Scientist: Which surface of the target does this binder cover?

Colleague: The target is a Fis family transcriptional regulator from Bacillus, possibly just one domain of it. The binder lies across a patch of strands and loops bearing aromatic and positively charged side chains. All structures and outcomes here come from computation, not experiment.

Scientist: The target sequence is MGAAEHQYKEIILTNGGVCLVDEEDFYYLSKFKWHKRKSDGYVARTVYDKGNFKTIRMHREILKPPPELVVDHINRDKLDNRRENLRIATRSQNTANSIKPSTNKSGYKGVHYRKDQRKWRACIRVNQKNISLGQYDDPEKAARAYNKAAVEYFGEYARLNELPKEDE

The starting design, a 65-residue minibinder and our first baseline, is MDELFIRLAEAGVKDDEIEFAKKAWKRYHRYISEEDFFQIMKGFSNKKIDSDDVIHVLEFFKMNQ

A model of the two together, with the target as the first chain:
């Protein structure tokens, strides 16, 4: 192992596969059995006591965020629970890192064609509110407007549209 | 139908969920009381826990015999 290699361990999940954790978290986390939840994809354990359920999610157990905040997986791999891949975020910031909905026919996040106006509209959703970023003749221009706004609102949490270089 | 599964149906547990419950009961009945199993399956039906959570809890009962 080279000096630059990050120290991590694998935890075997009871319903198959493994997840990654930092070596420093491994000893505490290994005191428990963990599984992957099909409903949300998170690594979790579930405690049952006399009709009551408590689902404990590994990534939250590692970072212990305030109750109103969530923990986001930076690379979107919910099986990668190393601290370098985790960050505390608001719900709006976490949604910004999610996969684009399949109903978006432009192929770009936040970009929709307006048939009545023959233009592409860019919108960004922040704190449950849609913000218009304007209308454009070209879907790539609308996507660039979205990217600019996403960086401004969400910073490092934003997942940006992939776009060709502007000099082309 | 076993009295337990009739009770689950009367509590609103759907047919496909009862089929899951029957398979789980066959495997875990020796490790868990009927009442705890009933409560777990109600939690599953009410979406408080998913099917992976159910198996996780049932495995805990099995391991802590």
């Amino acid at each position: 192992m080279g000096a630059a290699e990050h120290q991590y361990k694998e935890i075997i999940l009871t319903n198959g596969g493994v997840c990654l954790v930092d070596e420093e978290d491994f000893y505490y986390l290994s005191k428990f059995k963990w599984h992957k939840r099909k409903s949300d994809g998170y690594v979790a354990r579930t405690v049952y006591d006399k009709g009551n359920f408590k689902t404990i999610r590994m990534h939250r157990e590692i970072l212990k965020p305030p109750p109103e905040l969530v923990v986001d997986h930076i690379n979107r791999d919910k099986l990668d629970n190393r601290r370098e891949n985790l960050r505390i975020a608001t719900r709006s910031q976490n949604t910004a890192n999610s996969i684009k909905p399949s109903t978006n026919k432009s192929g770009y996040k936040g970009v929709h064609y307006r048939k009545d106006q023959r233009k592409w509209r860019a919108c960004i959703r922040v704190n449950q509110k849609n913000i218009s970023l304007g209308q454009y003749d070209d879907p790539e221009k609308a996507a660039r407007a979205y990217n600019k706004a996403a960086v401004e609102y969400f910073g490092e949490y934003a997942r940006l549209n992939e776009l060709p270089k502007e000099d082309e | 139908m076993d009295e337990l599964f009739i009770r689950l149906a009367e509590a609103g547990v759907k047919d496909d969920e009862i089929e899951f419950a029957k398979k789980a009961w066959k495997r875990y009945h020796r490790y868990i009381s009927e009442e705890d199993f009933f409560q777990i399956m109600k939690g599953f039906s009410n979406k408080k826990i998913d099917s992976d959570d159910v198996i996780h809890v049932l495995e805990f009962f099995k391991m802590n015999q």

How does binding shift on changing aspartate 53 to glutamate? This fourth-helix residue hydrogen-bonds to the target's His35 and Thr46 and forms a salt bridge with its Arg37.

Colleague: Predicted binding shifts sharply downward, and no reliable pose emerges. The charge is preserved, so the extra length may be hard to accommodate in these surroundings.

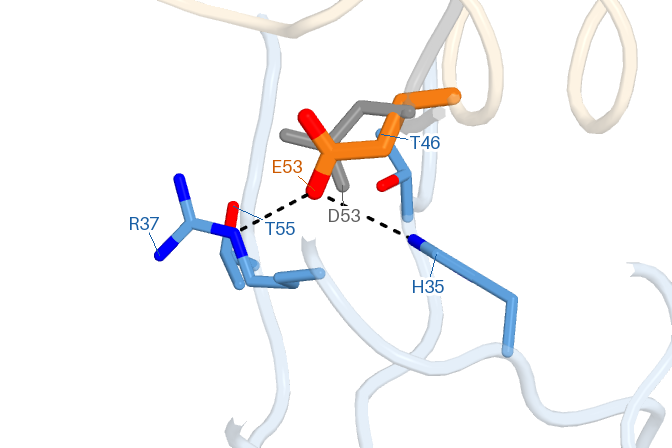
Aspartate 53 to glutamate beside target His35, Arg37 and Thr46, with the old side chain gray, the new one orange and target residues blue. These views use one predicted model apiece and draw its polar contacts as dashes; the discussion ignores those that don't recur across predictions.

Scientist: Next come aspartate 53 to tyrosine and, on the same helix, valine 57 to isoleucine. The valine rests against target Thr46 and Tyr48. Is binding poorer?

Colleague: Yes, it is predicted to be far poorer, with no trustworthy placement. Both side chains grow and a charge disappears, so crowding or the lost salt bridge could be responsible.

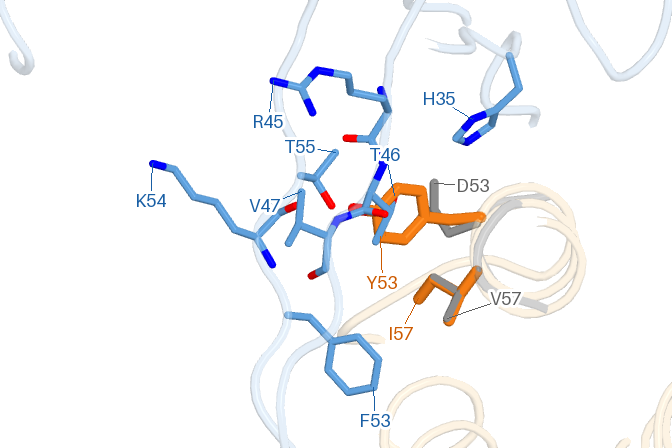
Aspartate 53 to tyrosine and valine 57 to isoleucine, overlaid on the baseline pose near target His35, Thr46 and Phe53.

Scientist: What should I expect from aspartate 53 to serine with phenylalanine 61 to leucine? That fourth-helix phenylalanine packs against target Tyr48.

Colleague: Expect much weaker binding, with the pose left uncertain. Serine cannot form a salt bridge and leucine has no aromatic ring, but their effects can't be separated.

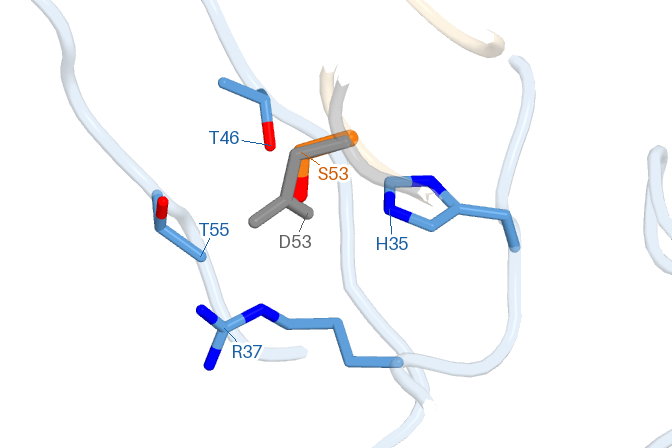
Aspartate 53 to serine, overlaid on the baseline pose near target His35, Arg37 and Thr46.

Scientist: Does binding shift with aspartate 53 to asparagine alone, at that same cluster of target His35, Arg37 and Thr46?

Colleague: It falls steeply in the prediction, and no convincing complex forms. Asparagine is almost the same size but neutral, which suggests that the starting design relies on the charge facing Arg37.

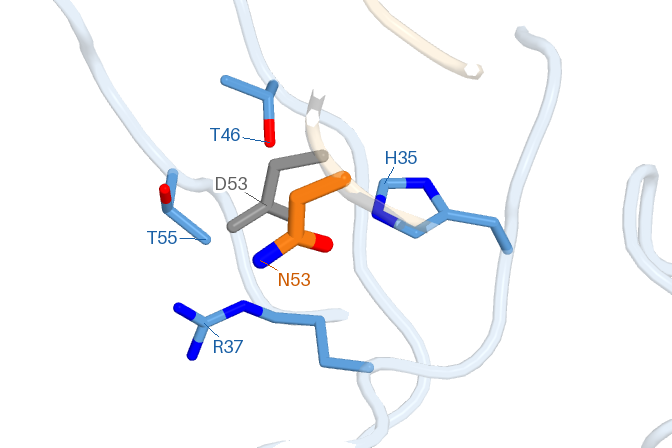
Aspartate 53 to asparagine, overlaid on the baseline pose near target His35, Arg37 and Thr46.

Scientist: Asp36, in the binder's third helix, hydrogen-bonds to target Tyr48, and its loop residue Ile49 touches target Phe53. Do aspartate 36 to proline and isoleucine 49 to glutamate weaken binding?

Colleague: Yes, greatly, according to the model, which finds no dependable pose. Proline cannot make that side-chain hydrogen bond, and glutamate puts a charge where a hydrophobic contact was. Either could hurt.

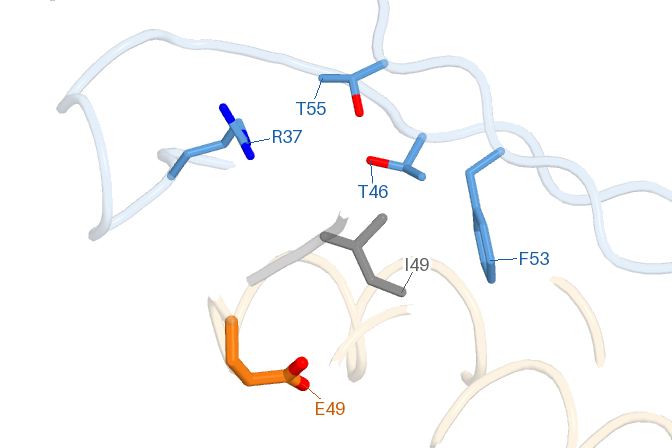
Isoleucine 49 to glutamate, overlaid on the baseline pose near target Arg37, Thr46 and Phe53.

Scientist: What is the expected effect of aspartate 52 to glutamate with aspartate 53 to glutamate? The binder's Asp52, also in the fourth helix, hydrogen-bonds to target Asn15 and the backbone of Lys38.

Colleague: Binding is expected to diminish greatly, without a credible pose. The change at 53 does that alone, so we learn little about position 52.

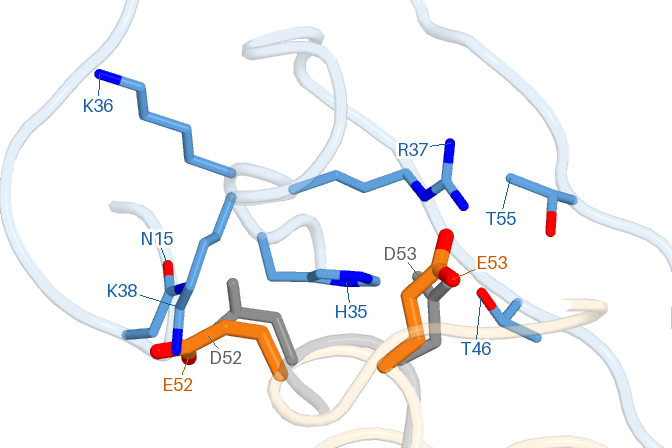
Aspartates 52 and 53 to glutamate, overlaid on the baseline pose near target Asn15, His35, Arg37 and Lys38.

Scientist: How does binding shift with aspartate 36 to glutamate and glutamine 39 to arginine? Both third-helix residues touch target Tyr48, and the glutamine also meets Gly51.

Colleague: Predicted binding hardly shifts, so the baseline stays. The binder's Glu36 keeps the hydrogen bond and packing with Tyr48, while its Arg39 touches only Gly51. This edge seems to have room for longer side chains.

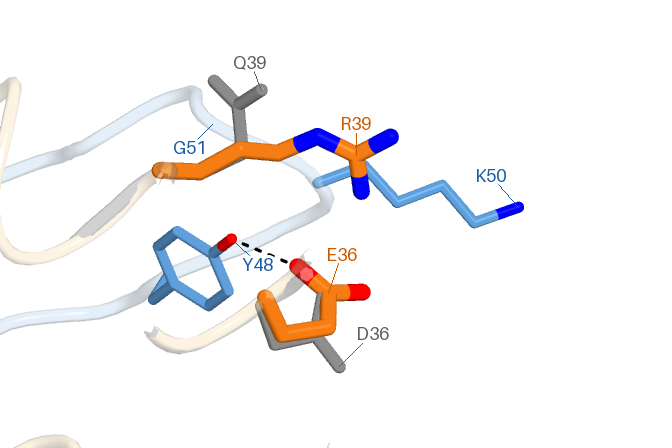
Aspartate 36 to glutamate and glutamine 39 to arginine near target Tyr48, Lys50 and Gly51.

Scientist: Take isoleucine 49 to valine, beside target Phe53, with aspartate 50 to serine. That loop aspartate hydrogen-bonds to the backbone of target Lys38 and Ser39, and to the Ser39 side chain. Is binding worse?

Colleague: Yes, far worse in the prediction, with no settled pose. Both replacements are shorter and may fail to reach their partners.

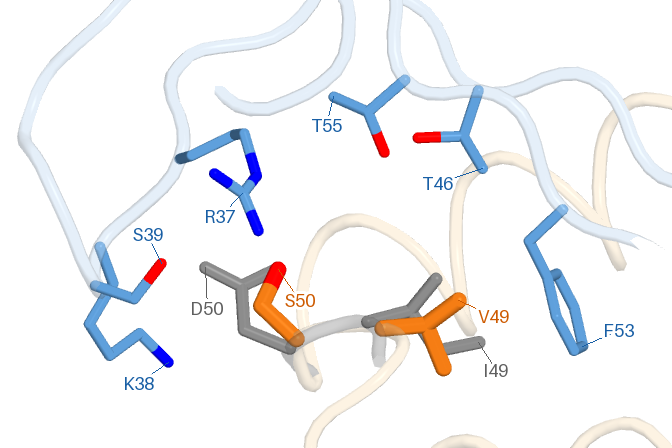
Isoleucine 49 to valine and aspartate 50 to serine, overlaid on the baseline pose near target Lys38, Ser39 and Phe53.

Scientist: What do you expect from aspartate 52 to histidine, by target Asn15 and Lys38, with valine 57 to proline, by target Thr46 and Tyr48?

Colleague: I expect a large loss of binding, and the placement is unreliable. Proline may disrupt the binder's fourth helix, though the bulkier histidine could also contribute.

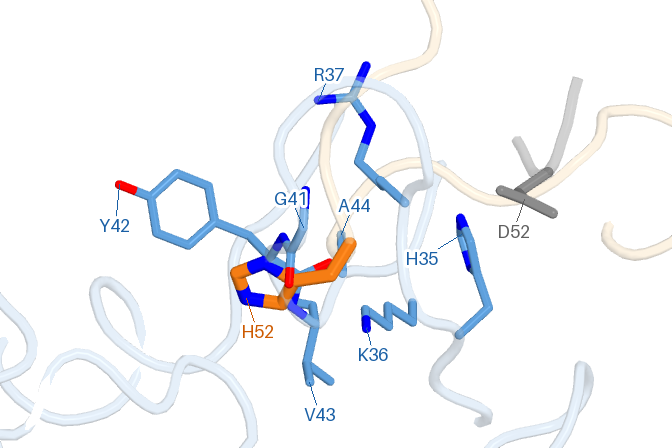
Aspartate 52 to histidine, overlaid on the baseline pose near target His35, Lys36 and Arg37.

Scientist: Does binding shift with glutamate 3 to lysine and aspartate 52 to serine? The first-helix glutamate has no lasting target contact, while the aspartate bonds to target Asn15 and Lys38.

Colleague: Predicted binding shifts upward, and this design becomes the baseline. The binder's Lys3 stays off the interface. Its Ser52 keeps the hydrogen bond to the Lys38 backbone but loses the other contacts. That doesn't explain the gain, and neither change can be credited alone.

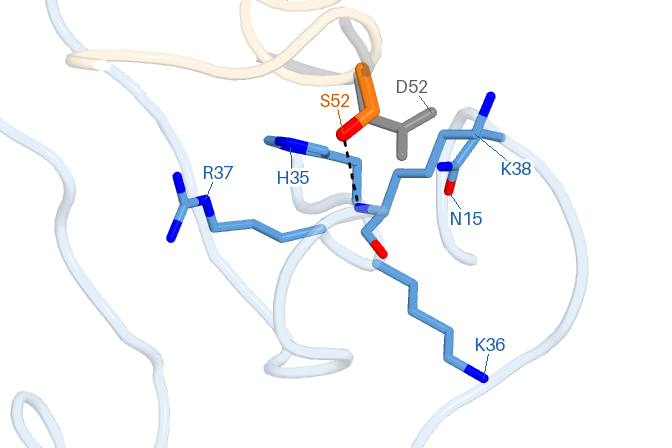
Aspartate 52 to serine near target Asn15, His35 and Lys38.

Scientist: Now histidine 56 to asparagine and phenylalanine 60 to glutamine, both in the fourth helix. The histidine packs against target Lys33, His35, Arg45 and Thr46, hydrogen-bonding to His35 and the Thr46 backbone. The phenylalanine has no steady partner. Is binding poorer?

Colleague: No, it is predicted to be stronger, and both changes join the baseline. The binder's Asn56 bonds to the backbone of target Lys33 and Thr46 and packs against His35 and Arg45. Its Gln60 lies against target Phe32 and also bonds to the Lys33 backbone. Amides can donate and accept hydrogen bonds, which probably suits this exposed backbone. Elsewhere, binder Glu59 reaches target Thr14 and Lys33, and binder Ser52 bonds to His35, while binder Asp50 loses its backbone bonds.

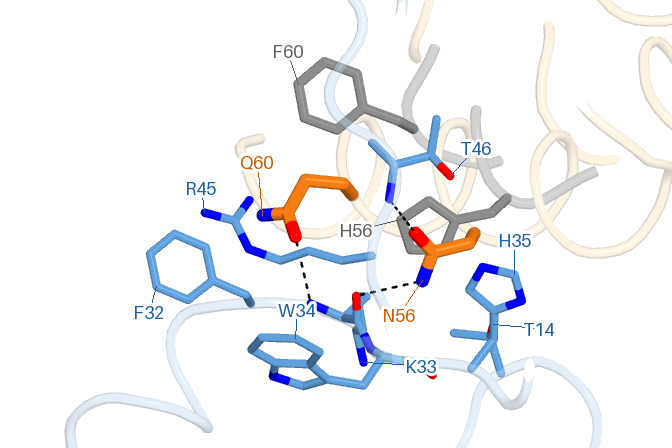
Histidine 56 to asparagine and phenylalanine 60 to glutamine near target Phe32, Lys33, His35 and Thr46.

Scientist: What is expected of aspartate 36 to glutamine, at target Tyr48, with asparagine 56 to glutamine, at the backbone of target Lys33 and Thr46?

Colleague: Binding is expected to diminish greatly. The binder's Gln56 keeps those bonds and adds one to His35, but its Gln36 only grazes Tyr48. Binder Lys48 also leaves target Phe53, and binder Glu59 leaves Thr14. Losing the Tyr48 hydrogen bond is one plausible cause.

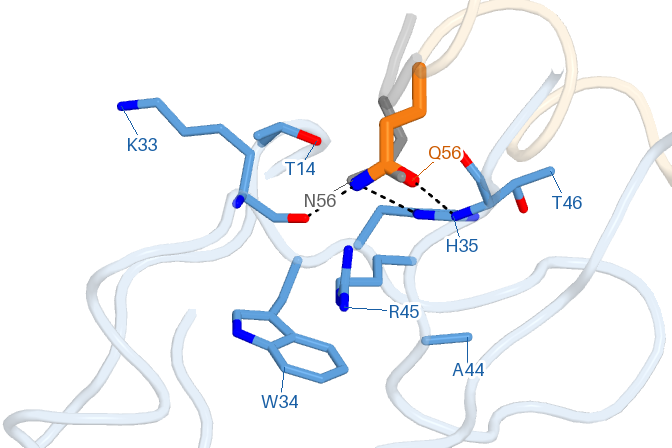
Asparagine 56 to glutamine near target Lys33, His35, Arg45 and Thr46.

Scientist: How does binding shift with aspartate 50 to proline? The aspartate now only brushes target Lys38.

Colleague: It drops sharply in the model, with no reliable pose. So slight a contact can't account for that. Proline may instead distort the binder loop leading into the fourth helix.

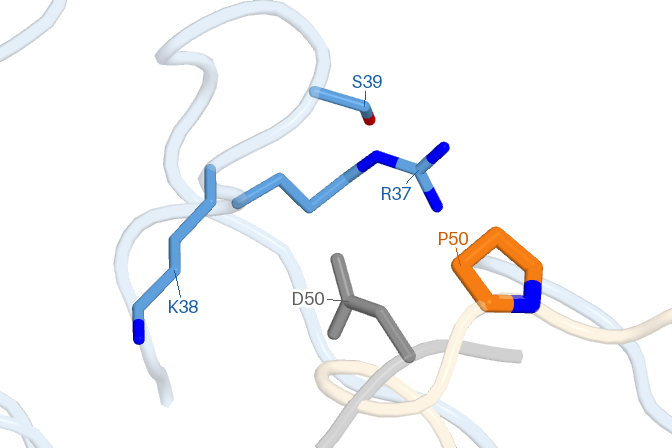
Aspartate 50 to proline near target Arg37, Lys38 and Ser39.

Scientist: Is binding weaker with isoleucine 49 to tyrosine and phenylalanine 61 to leucine? The old residues pack against target Phe53 and Tyr48, respectively.

Colleague: Yes, it is computed to be much weaker. The binder's Tyr49 still meets Phe53, but its Leu61 has no steady contact. Binder Gln39 also loses Tyr48, and binder Lys48 loses Phe53. Packing around both target rings seems to loosen, though either change could cause that.

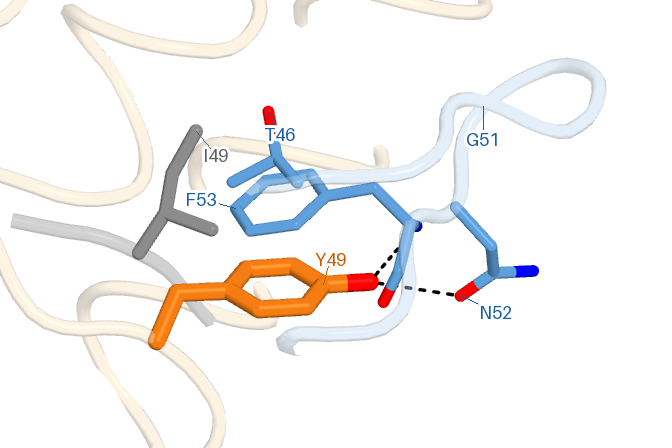
Isoleucine 49 to tyrosine near target Thr46, Gly51 and Phe53.

Scientist: What should I expect from aspartate 36 to alanine, at target Tyr48, with methionine 63 to leucine? The methionine, late in the fourth helix, lies across target Lys31, Phe32 and Lys33.

Colleague: Expect far weaker binding. The binder's Ala36 loses contact, its Leu63 reaches only Lys33, and its Phe61 slips off Tyr48. The shorter side chains may loosen both ends of the interface.

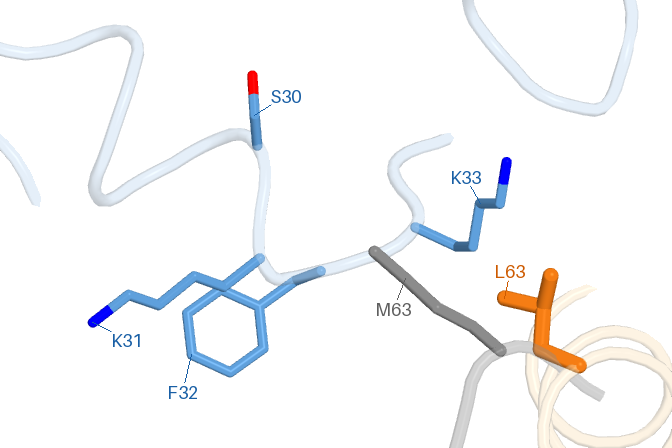
Methionine 63 to leucine near target Lys31, Phe32 and Lys33.

Scientist: Does binding shift with glutamine 39 to phenylalanine and glutamine 60 to aspartate? The first touches target Tyr48, the second target Phe32 and the Lys33 backbone.

Colleague: Predicted binding shifts far downward. The binder's Phe39 packs against Tyr48 and Gly51, but its Asp60 has no lasting contact and its Glu59 loses Thr14 and Lys33. Aspartate is shorter and cannot donate a side-chain hydrogen bond, which may matter, although the phenylalanine could share the blame.

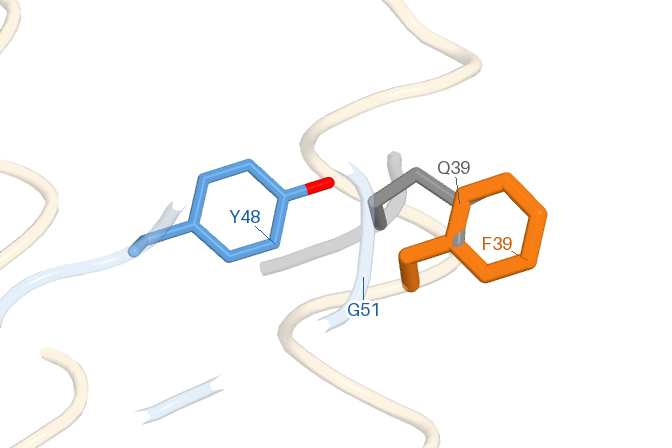
Glutamine 39 to phenylalanine near target Tyr48 and Gly51.

Scientist: Does aspartate 53 to glutamine bind more poorly than the baseline? The aspartate still hydrogen-bonds to target His35 and Thr46 and pairs with Arg37.

Colleague: No, predicted binding is comparable, and the baseline stays. The binder's Gln53 keeps only the Thr46 hydrogen bond, while its Asn56 gains one to target Thr14. With the contacts gained since the start, the interface may depend less on the salt bridge.

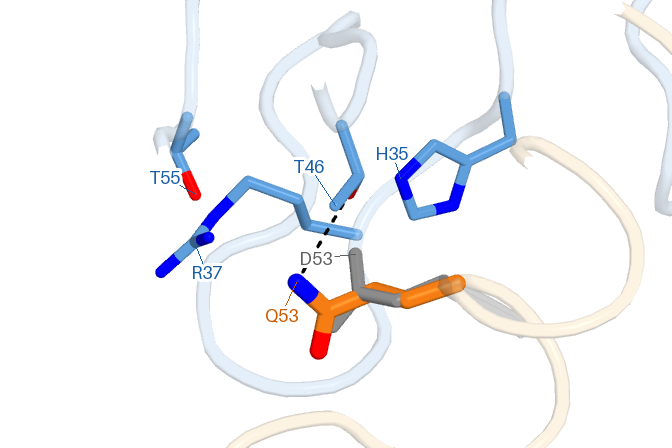
Aspartate 53 to glutamine near target His35, Arg37 and Thr46.

Scientist: What is the expected effect of aspartate 53 to glutamate on this baseline, facing the same target residues?

Colleague: It is expected to enhance binding, and the change is kept. The binder's Glu53 packs against His35, hydrogen-bonds to Thr46 and retains the Arg37 salt bridge, while its Asn56 bonds to Thr14. The comparison with glutamine suggests that the charge still helps. The same change fares very badly in the starting design, so the smaller neighbours at binder positions 52 and 56 may allow the extra length.

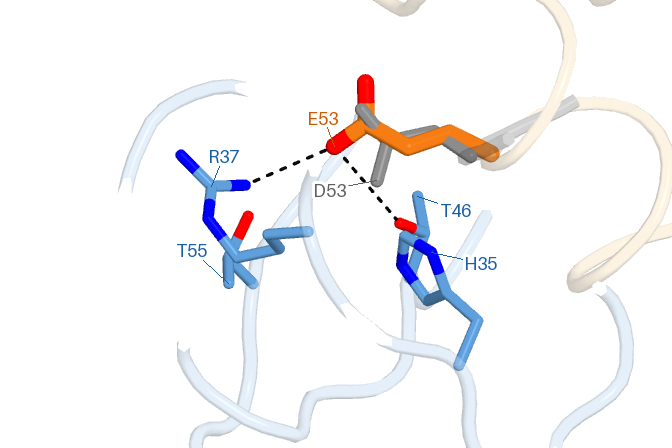
Aspartate 53 to glutamate near target His35, Arg37, Thr46 and Thr55.

Scientist: Which design comes out best overall?

Colleague: That last one, carrying Lys3, Ser52, Glu53, Asn56 and Gln60. It has a confidently modelled interface and is predicted to bind far better than the start. Its sequence is MDKLFIRLAEAGVKDDEIEFAKKAWKRYHRYISEEDFFQIMKGFSNKKIDSSEVINVLEQFKMNQ

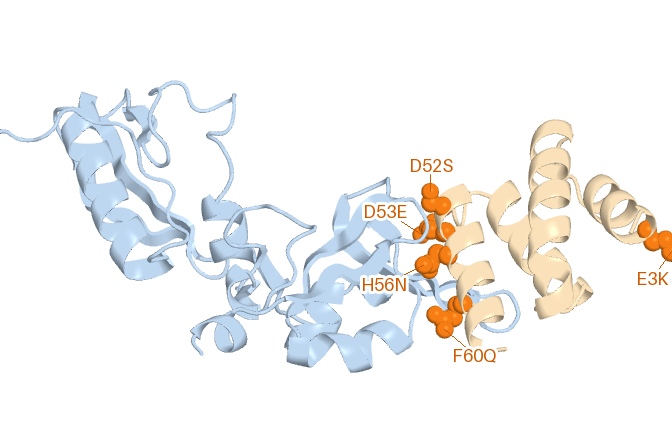
The final complex, with the target pale blue, the binder pale orange and side chains that differ from the start as orange spheres.

Scientist: So what does this target want from a binder?

Colleague: The predictions favor an acid at binder position 53, facing target Arg37, His35 and Thr46, with its best length depending on its neighbours. Glutamate suits the design with serine at 52, asparagine at 56 and glutamine at 60, the two amides bonding to the target backbone around Lys33. Methionine at 63 extends the contact across target Lys31 to Lys33.

Around target Tyr48 and Phe53, they favor an acid at binder position 36 and hydrophobic packing from the binder's Ile40, Ile49 and Phe61, although that evidence comes from paired changes and Ile40 is never varied. They disfavor proline in the contacting loop or helices, and shortening the side chains at binder positions 60, 61 and 63, again judging mostly from pairs.